Mutating a minibinder against a cyanovirin-N domain protein

The target was a cyanovirin-N domain protein from Nostocales, or possibly one domain of it: MKQNLFNVIALLATSTLVGINNPANATPSNYQKSCNNISVFGNVLSANCSRTNGSFNKTSIVLRGIENINGTFKVTDPGKVSNYQFTCQNIRIRGNDLKAACKSRNGTLKWTSTVLQGIENINGVLKYSSSP

The starting design was a helical minibinder of 75 residues: DSKKEKKLEKLFKEAEKMLIKMMKKFKNNPKKSSILENMYNQYIRFKEEAKEGGFPYEVIKEYLLSMLIYLKELA

Here is the predicted structure of the unmutated complex.
């Protein structure tokens, strides 16, 4: 245990505190840098992603951990298949930014967006970075 | 693979049957009926894209199973 943040770094511990507030798996997705034709159907992300040899591969992945909570995207259980699609409409993707109109508790639609976390292009295949 | 294709065909039939059943069950529940109508419209578009070869087997399987789980929870 420690502290100090001990180290004075500790001053920098404020920076570390920012890091502590970012769960280890909360890294913005980077696939958009090497994929094109990025699209989403419900909770399924698809793209045409470059392999290490320069050829392209059409790939898809089921998005995880995203729920609609009262009209707003929330990242909850990263192991759970996302279910927001059933209460959201006009679901779209721009790069790594997911946007939709989601139903709030009172039944109205609210526009919401979130940056997808942890998805990489590994040799032409979309994968979550924590996946072996 | 015709074995995987046959399994998907069965899963599509099962999911669609359950969705229609729940739409009938909650016909007079405006909140649940609205959700189910949205699910149906999305499901039809997903099914069309899947038939065009747009998704691999495991993605289609996971989508359909998650829809069935959600329908059970909605009940």
């Amino acid at each position: 245990m420690k502290q100090n943040l001990f180290n004075v770094i500790a001053l920098l511990a404020t920076s570390t505190l920012v890091g502590i507030n970012n769960p280890a798996n909360a890294t913005p997705s980077n696939y958009q840098k090497s994929c094109n034709n990025i699209s989403v159907f419900g909770n399924v992300l698809s793209a045409n992603c470059s392999r290490t040899n320069g050829s392209f591969n059409k790939t898809s992945i089921v998005l995880r951990g995203i729920e609609n909570i009262n009209g707003t995207f929330k990242v909850t259980d990263p192991g759970k298949v996302s279910n927001y699609q059933f209460t959201c409409q006009n679901i779209r993707i721009r790069g790594n930014d997911l946007k939709a109109a989601c139903k709030s508790r009172n039944g109205t639609l609210k526009w919401t967006s979130t940056v997808l976390q942890g998805i990489e292009n590994i040799n032409g295949v979309l994968k979550y970075s924590s996946s072996p | 693979d015709s074995k995987k294709e046959k399994k998907l065909e069965k899963l599509f039939k099962e999911a669609e049957k359950m969705l229609i059943k729940m739409m009938k069950k909650f016909k007079n529940n405006p909140k649940k009926s609205s959700i189910l109508e949205n699910m149906y419209n999305q499901y039809i578009r997903f099914k069309e894209e899947a038939k065009e070869g747009g998704f691999p087997y495991e993605v289609i399987k996971e989508y359909l199973l998650s829809m069935l789980i959600y329908l059970k929870e909605l009940a």

The site on the target combined strand residues (F41, V44, S60, V62, K103), a short helical stretch (Q85, F86, T87) and nearby loop residues (R64, V81, N83, C88). All structures and effects on binding described here were computed, and none was measured at the bench.

The binder met this surface with its second and third helices and the loop between them. On helix 2, S34 hydrogen-bonded to target K103, I35 lay against target T87, and N38 and Q42 hydrogen-bonded to the target backbone between Q85 and C88. Binder M39, M67 and Y70 gathered around target F86, while R45, E49 and the loop residue F55 touched target F41. On helix 3, V59 rested on the target's strands, E62 formed a salt bridge with target R64, and S66 touched target V81.

Variant 1. Q42L+G54E was predicted to boost binding over the starting design. In helix 2, Q42 had touched target Q85 and hydrogen-bonded to the backbone of target Q85 and C88. Leucine gave up those bonds and settled against target F41, Q85 and F86, a nonpolar side chain meeting aromatic rings. In the loop, G54 had only grazed target K58 and S60, whereas E54 formed a salt bridge with that lysine. Either change could have helped, and both were carried forward in what became the best design so far.

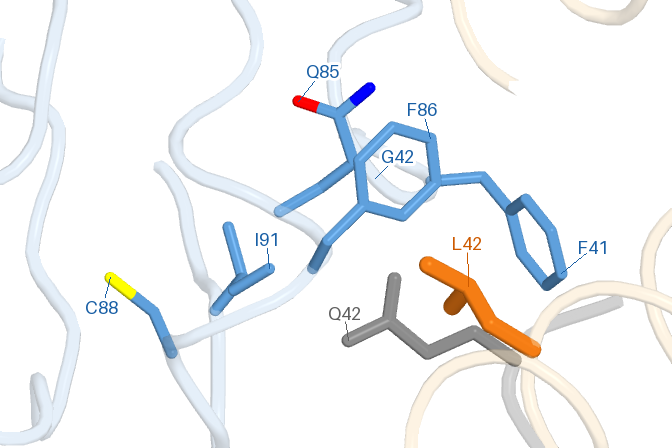
Q42L near target F41, Q85, F86 and C88, with the old side chain in gray, the new one in orange and target residues in blue. Each close-up shows one of several predicted models, with close polar atoms joined by dashes; the text counts only contacts that most of the models share.

Variant 2. With R45Y+E54D, predicted binding diminished relative to the best design so far. Tyrosine at position 45 of helix 2 lay on target F41, as arginine had. Aspartate at 54, one carbon shorter than glutamate, lost the salt bridge to target K58 and found no lasting partner. The shorter reach or the rigid new ring could have been responsible, and neither mutation was kept.

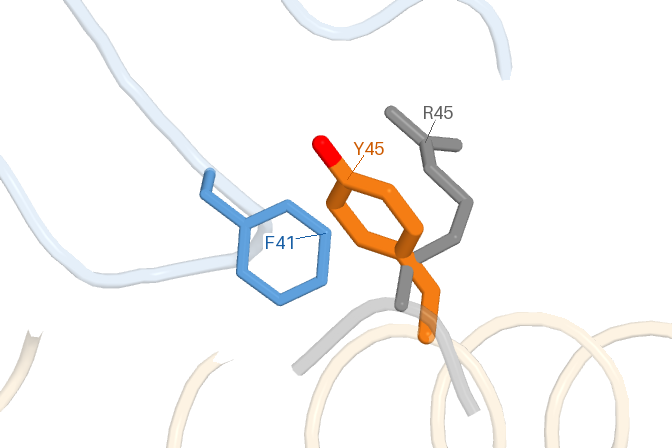
R45Y beside target F41.

Variant 3. M39F, in helix 2, was predicted to diminish binding. Methionine had rested on target F86, and phenylalanine touched both that ring and target Q85. Binder I35 also reached target F86, but binder F46, V59 and M67 lost their contacts with target F41, V62 and F86, respectively. A stiff ring probably fitted less easily than flexible methionine and disturbed the packing around it, so M39 stayed.

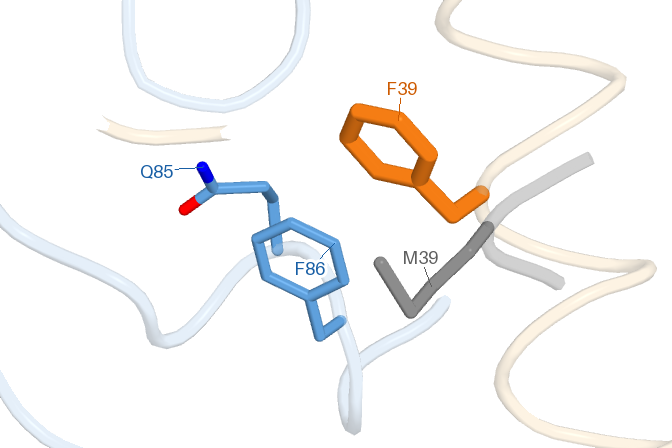
M39F with target Q85 and F86.

Variant 4. The pair L42V+E62Q diminished predicted binding. Valine, shorter than leucine, only brushed target F41 and no longer reached target Q85 or F86. On helix 3, Q62 still lay against target V62 but, being neutral, could not keep the salt bridge to target R64. Binder Y70 also lost touch with target N83. Both mutations removed plausible sources of attraction, so the cost could not be assigned to one, and both were dropped.

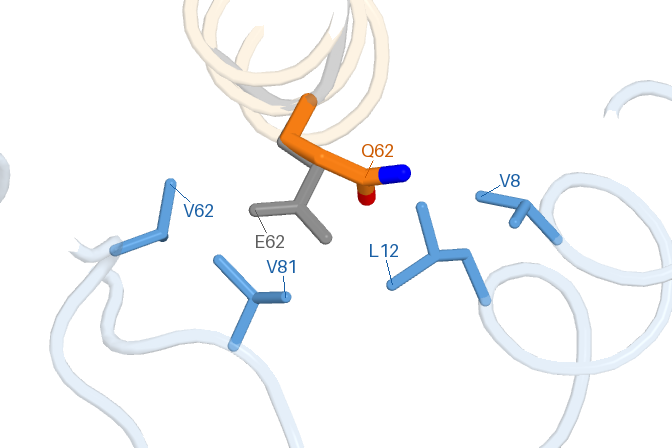
E62Q near target V62 and V81, with the old binder laid onto the new pose.

Variant 5. K3A left predicted binding essentially unchanged. The position lay in helix 1, and neither lysine nor alanine made a lasting contact with the target, which probably explained the indifference. The best design so far stood.

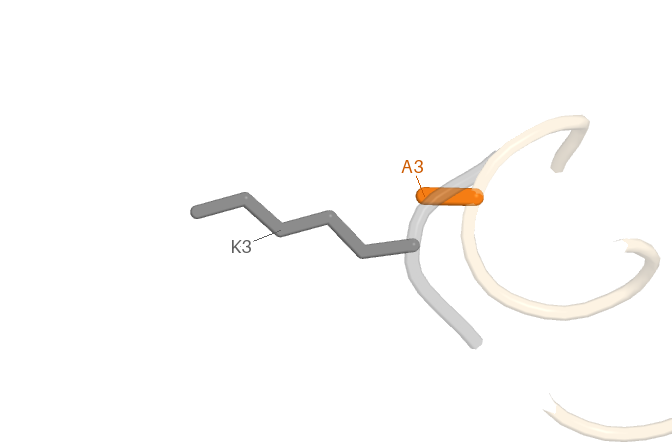
K3A, with no target residue near enough to be drawn.

Variant 6. For R45Q+L65E, the prediction was about the same binding as before. Glutamine took over arginine's contact with target F41, and position 65 in helix 3 did not engage the target as either leucine or glutamate. This suggested that the positive charge at 45 was dispensable and that another long, flexible side chain could lie on the ring. The pair was not adopted.

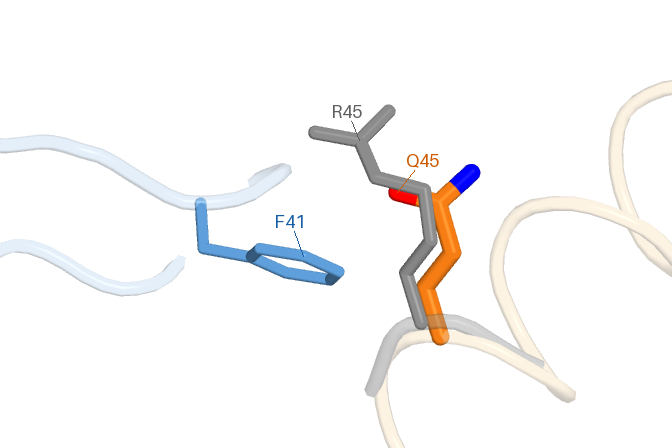
R45Q beside target F41.

Variant 7. N38D+F55Y was predicted to diminish binding. Beforehand, N38 in helix 2 had hydrogen-bonded to the backbone of target F86, and F55 in the loop had rested on target V44. The variant could not be placed on the target reliably, so its contacts offered no explanation. Aspartate lacks asparagine's hydrogen-bond donor and tyrosine adds a hydroxyl to the ring, but this pair could not separate those effects. It was set aside.

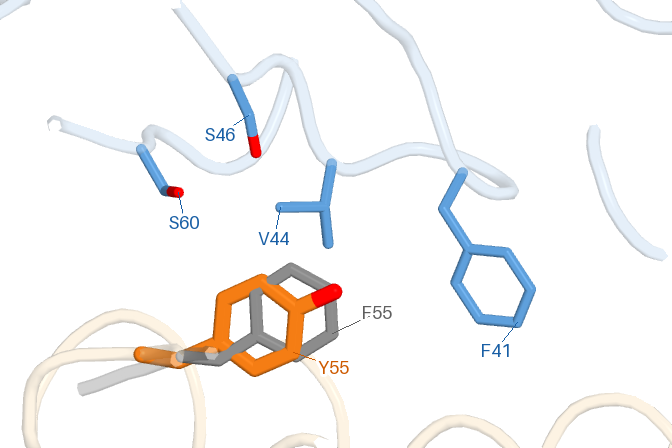
F55Y with target F41, V44, S46 and S60.

Variant 8. S66V, on helix 3, boosted predicted binding. Serine had touched only target V81, while valine kept that contact and extended to target F86. Replacing a small polar side chain with a nonpolar one probably filled the space between these hydrophobic residues better. As the only change, S66V could be credited with the gain, and it joined Q42L and G54E in the best design so far.

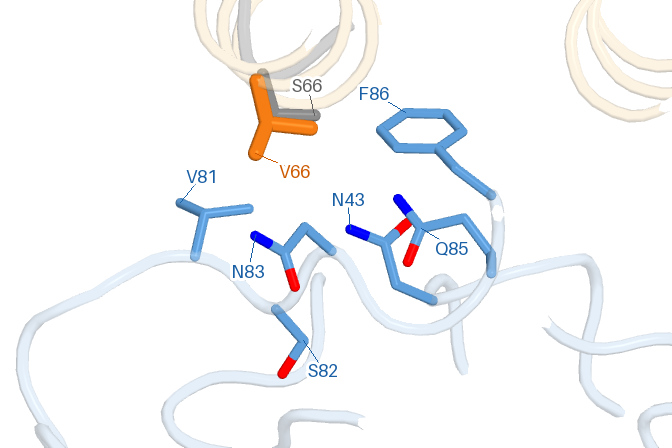
S66V among target V81, N83, Q85 and F86.

Variant 9. V59L was predicted to diminish binding. Valine on helix 3 had sat against target V44, S60 and V62, and leucine retained these contacts while adding target I61. The contacts alone did not explain the loss. Possibly the longer side chain crowded a spot where the helix already lay close to the strands. V59 was retained.

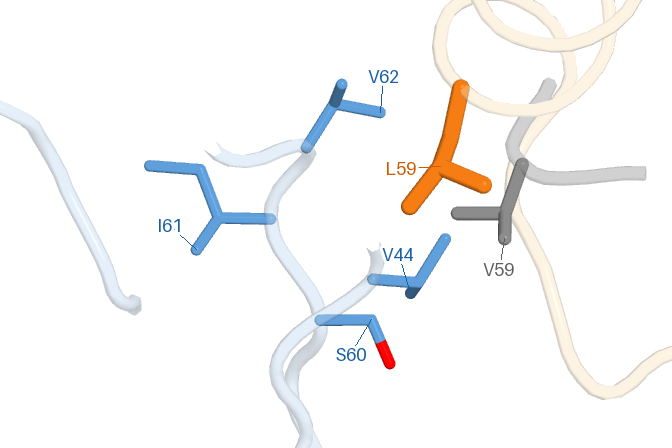
V59L against target V44, S60, I61 and V62.

Variant 10. L42N sharply diminished predicted binding. In the model of the best design so far, leucine leaned mainly on target Q85, and asparagine did the same, so the contacts revealed little. The two residues are similar in size, which pointed to polarity as the likely cause. An amide near target F41 and F86 would shed water without recovering the backbone bonds that the longer, original glutamine had made. Leucine stayed.

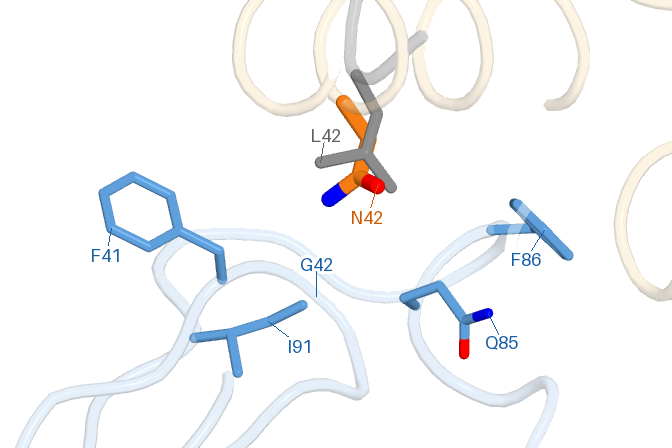
L42N near target F41, G42, Q85 and F86.

Variant 11. Tried alone, N38D diminished predicted binding. Asparagine had hydrogen-bonded to the backbone of target Q85, F86 and C88. Aspartate instead formed a hydrogen bond with target Q89 and a salt bridge with target K103. An amide can donate to backbone carbonyls and a carboxylate cannot, and the new partners apparently did not make up the difference. The mutation was rejected, and it may also have accounted for the loss in variant 7.

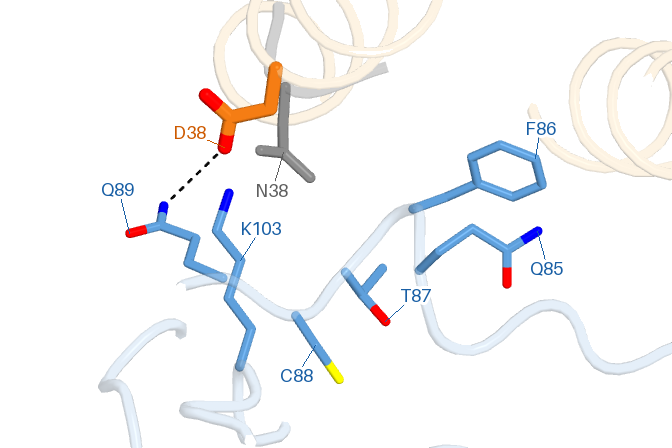
N38D with target Q85, F86, C88, Q89 and K103.

Variant 12. M39Q+F46I was predicted to diminish binding by a large margin. These helix 2 residues had covered target F86 and F41, respectively. No trustworthy arrangement of the complex emerged, leaving the new contacts unknown. A polar amide at 39 and a smaller, branched side chain at 46 could each have weakened the hydrophobic packing. Neither was carried forward.

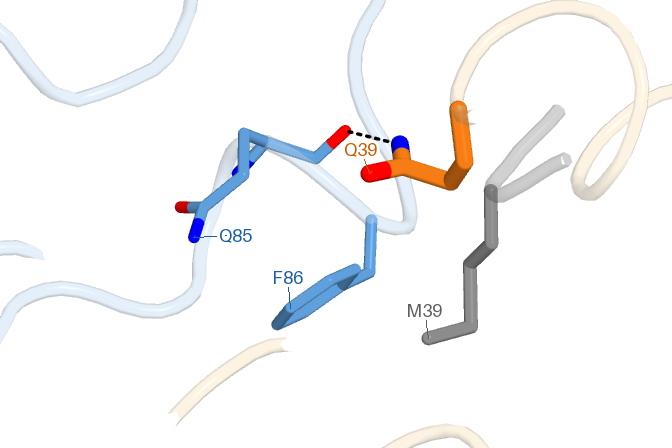
M39Q near target Q85 and F86.

Variant 13. Y70R, on helix 3, greatly diminished predicted binding. Tyrosine had lain against target N83 and F86, whereas arginine kept only the latter. A broad aromatic ring probably covered this patch better than a flexible, charged side chain that favors water. Y70 remained in place.

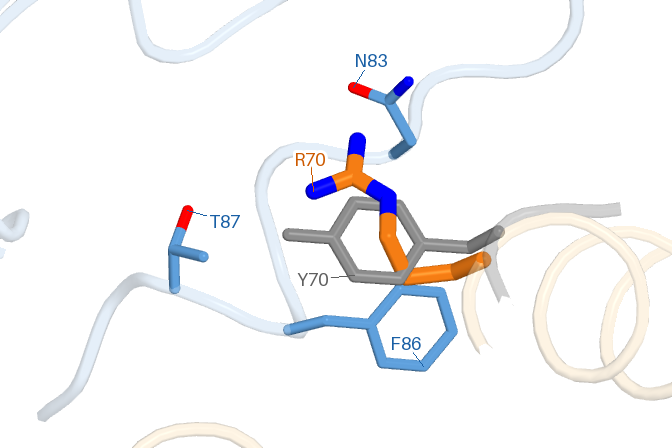
Y70R with target N83, F86 and T87.

Variant 14. After F46W, predicted binding was much diminished. Tryptophan still touched target F41, as phenylalanine had, but the binder shifted on the target. Binder L42 gained a contact with target G42, and binder E49 with target F41. Meanwhile binder R45 left target F41, Y70 left target N83, and the salt bridge from E54 to target K58 broke. The larger ring seemed too bulky for the existing fit, and F46 was kept.

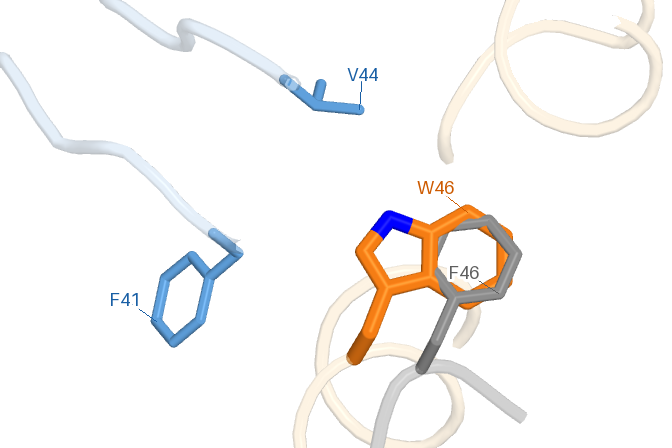
F46W beside target F41 and V44.

Variant 15. S34D+E62F was predicted to diminish binding steeply. On helix 2, aspartate turned serine's hydrogen bond with target K103 into a salt bridge. On helix 3, phenylalanine kept the contact with target V62 and added target V81, but gave up the salt bridge to target R64. That bridge had also vanished in variant 4, hinting that the acid at 62 mattered, although a second mutation was present both times. The pair was discarded.

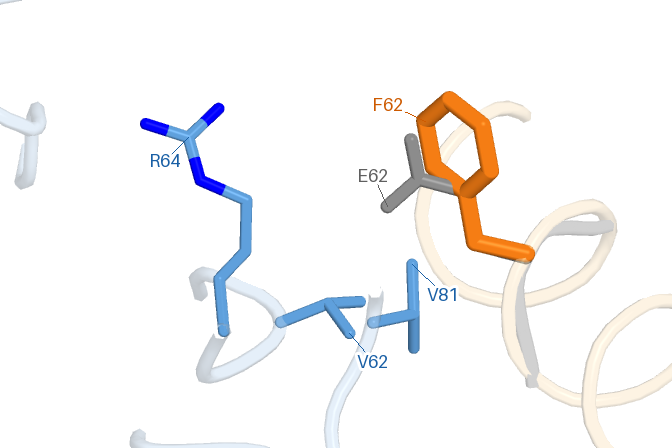
E62F with target V62, R64 and V81.

Variant 16. L42Y brought a large drop in predicted binding. Where leucine had leaned on target Q85, tyrosine lay against target F41, G42 and I91. The ring probably could not fit into leucine's space and had to point elsewhere. Together with the asparagine and valine variants, this suggested that position 42 suited a medium-sized nonpolar side chain, and leucine again stayed.

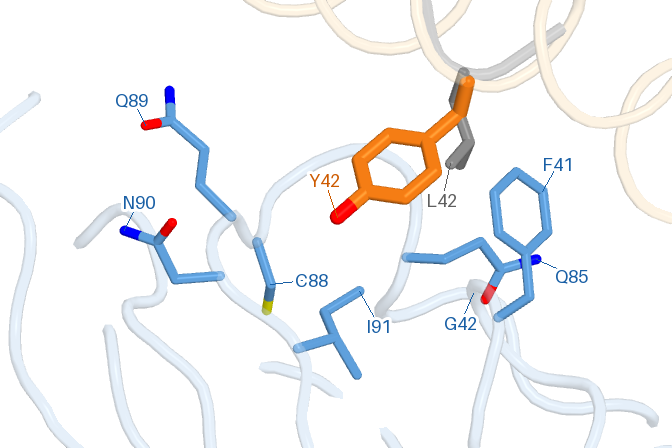
L42Y among target F41, G42, Q85 and I91.

Variant 17. E49K+F55Y was predicted to boost binding strongly. In the best design so far, E49 on helix 2 had no persistent target contact, whereas K49 lay against target F41, plausibly using its long hydrocarbon stem. In the loop, Y55 rested on target V44 just as phenylalanine had. The salt bridge from binder E54 to target K58 disappeared, so it was apparently not essential. The new contact was at 49, but neither mutation was tested alone, and the contacts did not fully explain so large a gain. Both entered the best design so far.

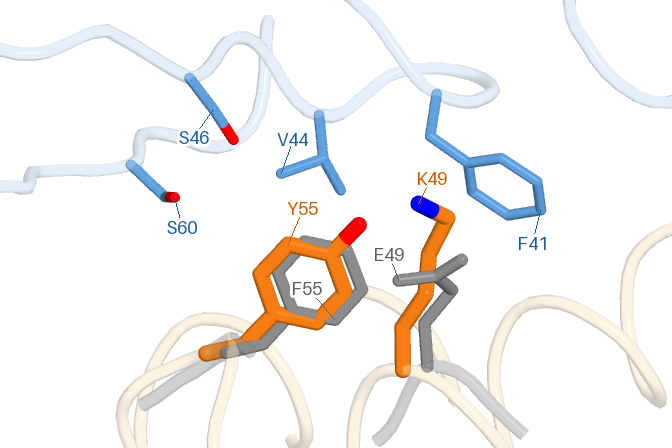
F55Y and E49K with target F41, V44, S46 and S60.

Variant 18. M18L made no appreciable difference to predicted binding. This conservative swap lay in helix 1, and neither residue held a contact with the target. It was not adopted.

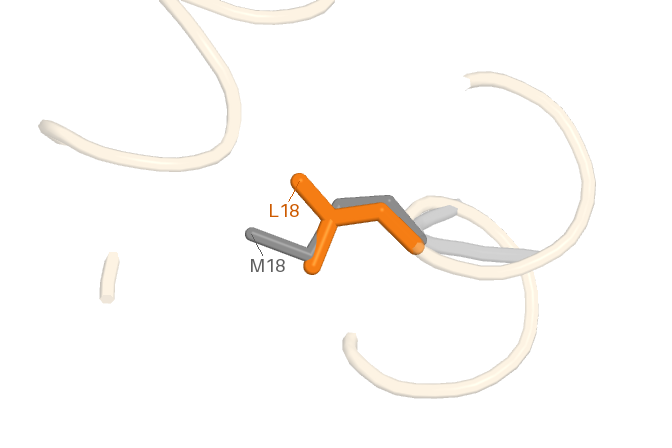
M18L, with no target residue close enough to appear.

The best design overall was variant 17, carrying Q42L, E49K, G54E, F55Y and S66V. It was predicted to bind far better than the start, and its interface was modelled with confidence.

Its sequence was: DSKKEKKLEKLFKEAEKMLIKMMKKFKNNPKKSSILENMYNLYIRFKEKAKEGEYPYEVIKEYLLVMLIYLKELA

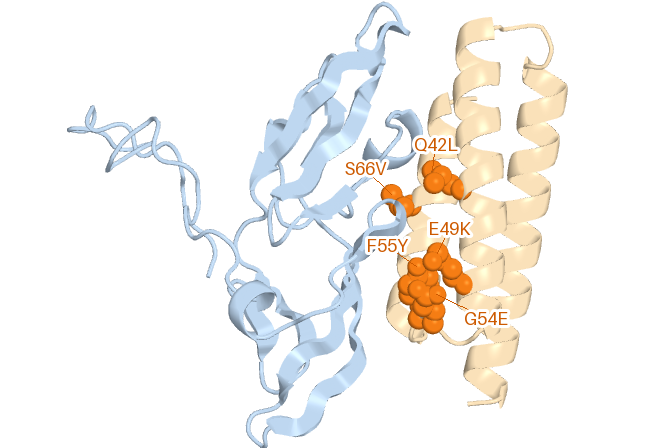
The whole final complex, with the target in pale blue, the binder in pale orange and the side chains that differ from the start as orange spheres.

Overall, the predictions favored a binder that covered the target's F41 and F86 with closely fitting side chains. Around target F86, they favored flexible methionine at binder position 39, valine at 66 and tyrosine at 70, accompanied by M67. Leucine at 42 spanned both rings. Target F41 was best served by phenylalanine at 46 and long side chains at 45 and 49, where arginine or glutamine suited the former and lysine, introduced together with Y55, the latter. Binder Y55 and a compact valine at 59 covered target V44 and the neighboring strand surface.

Among polar contacts, the predictions favored asparagine at 38 for the target backbone around F86 and, less certainly, glutamate at 62 for target R64. Serine at 34 kept its bond to target K103, while the salt bridge from 54 appeared optional and the mutations tried in helix 1 had no clear effect. They disfavored bulkier side chains at 39, 42, 46 and 59, asparagine at 42, aspartate at 38 and arginine at 70, even when such a mutation brought new contacts.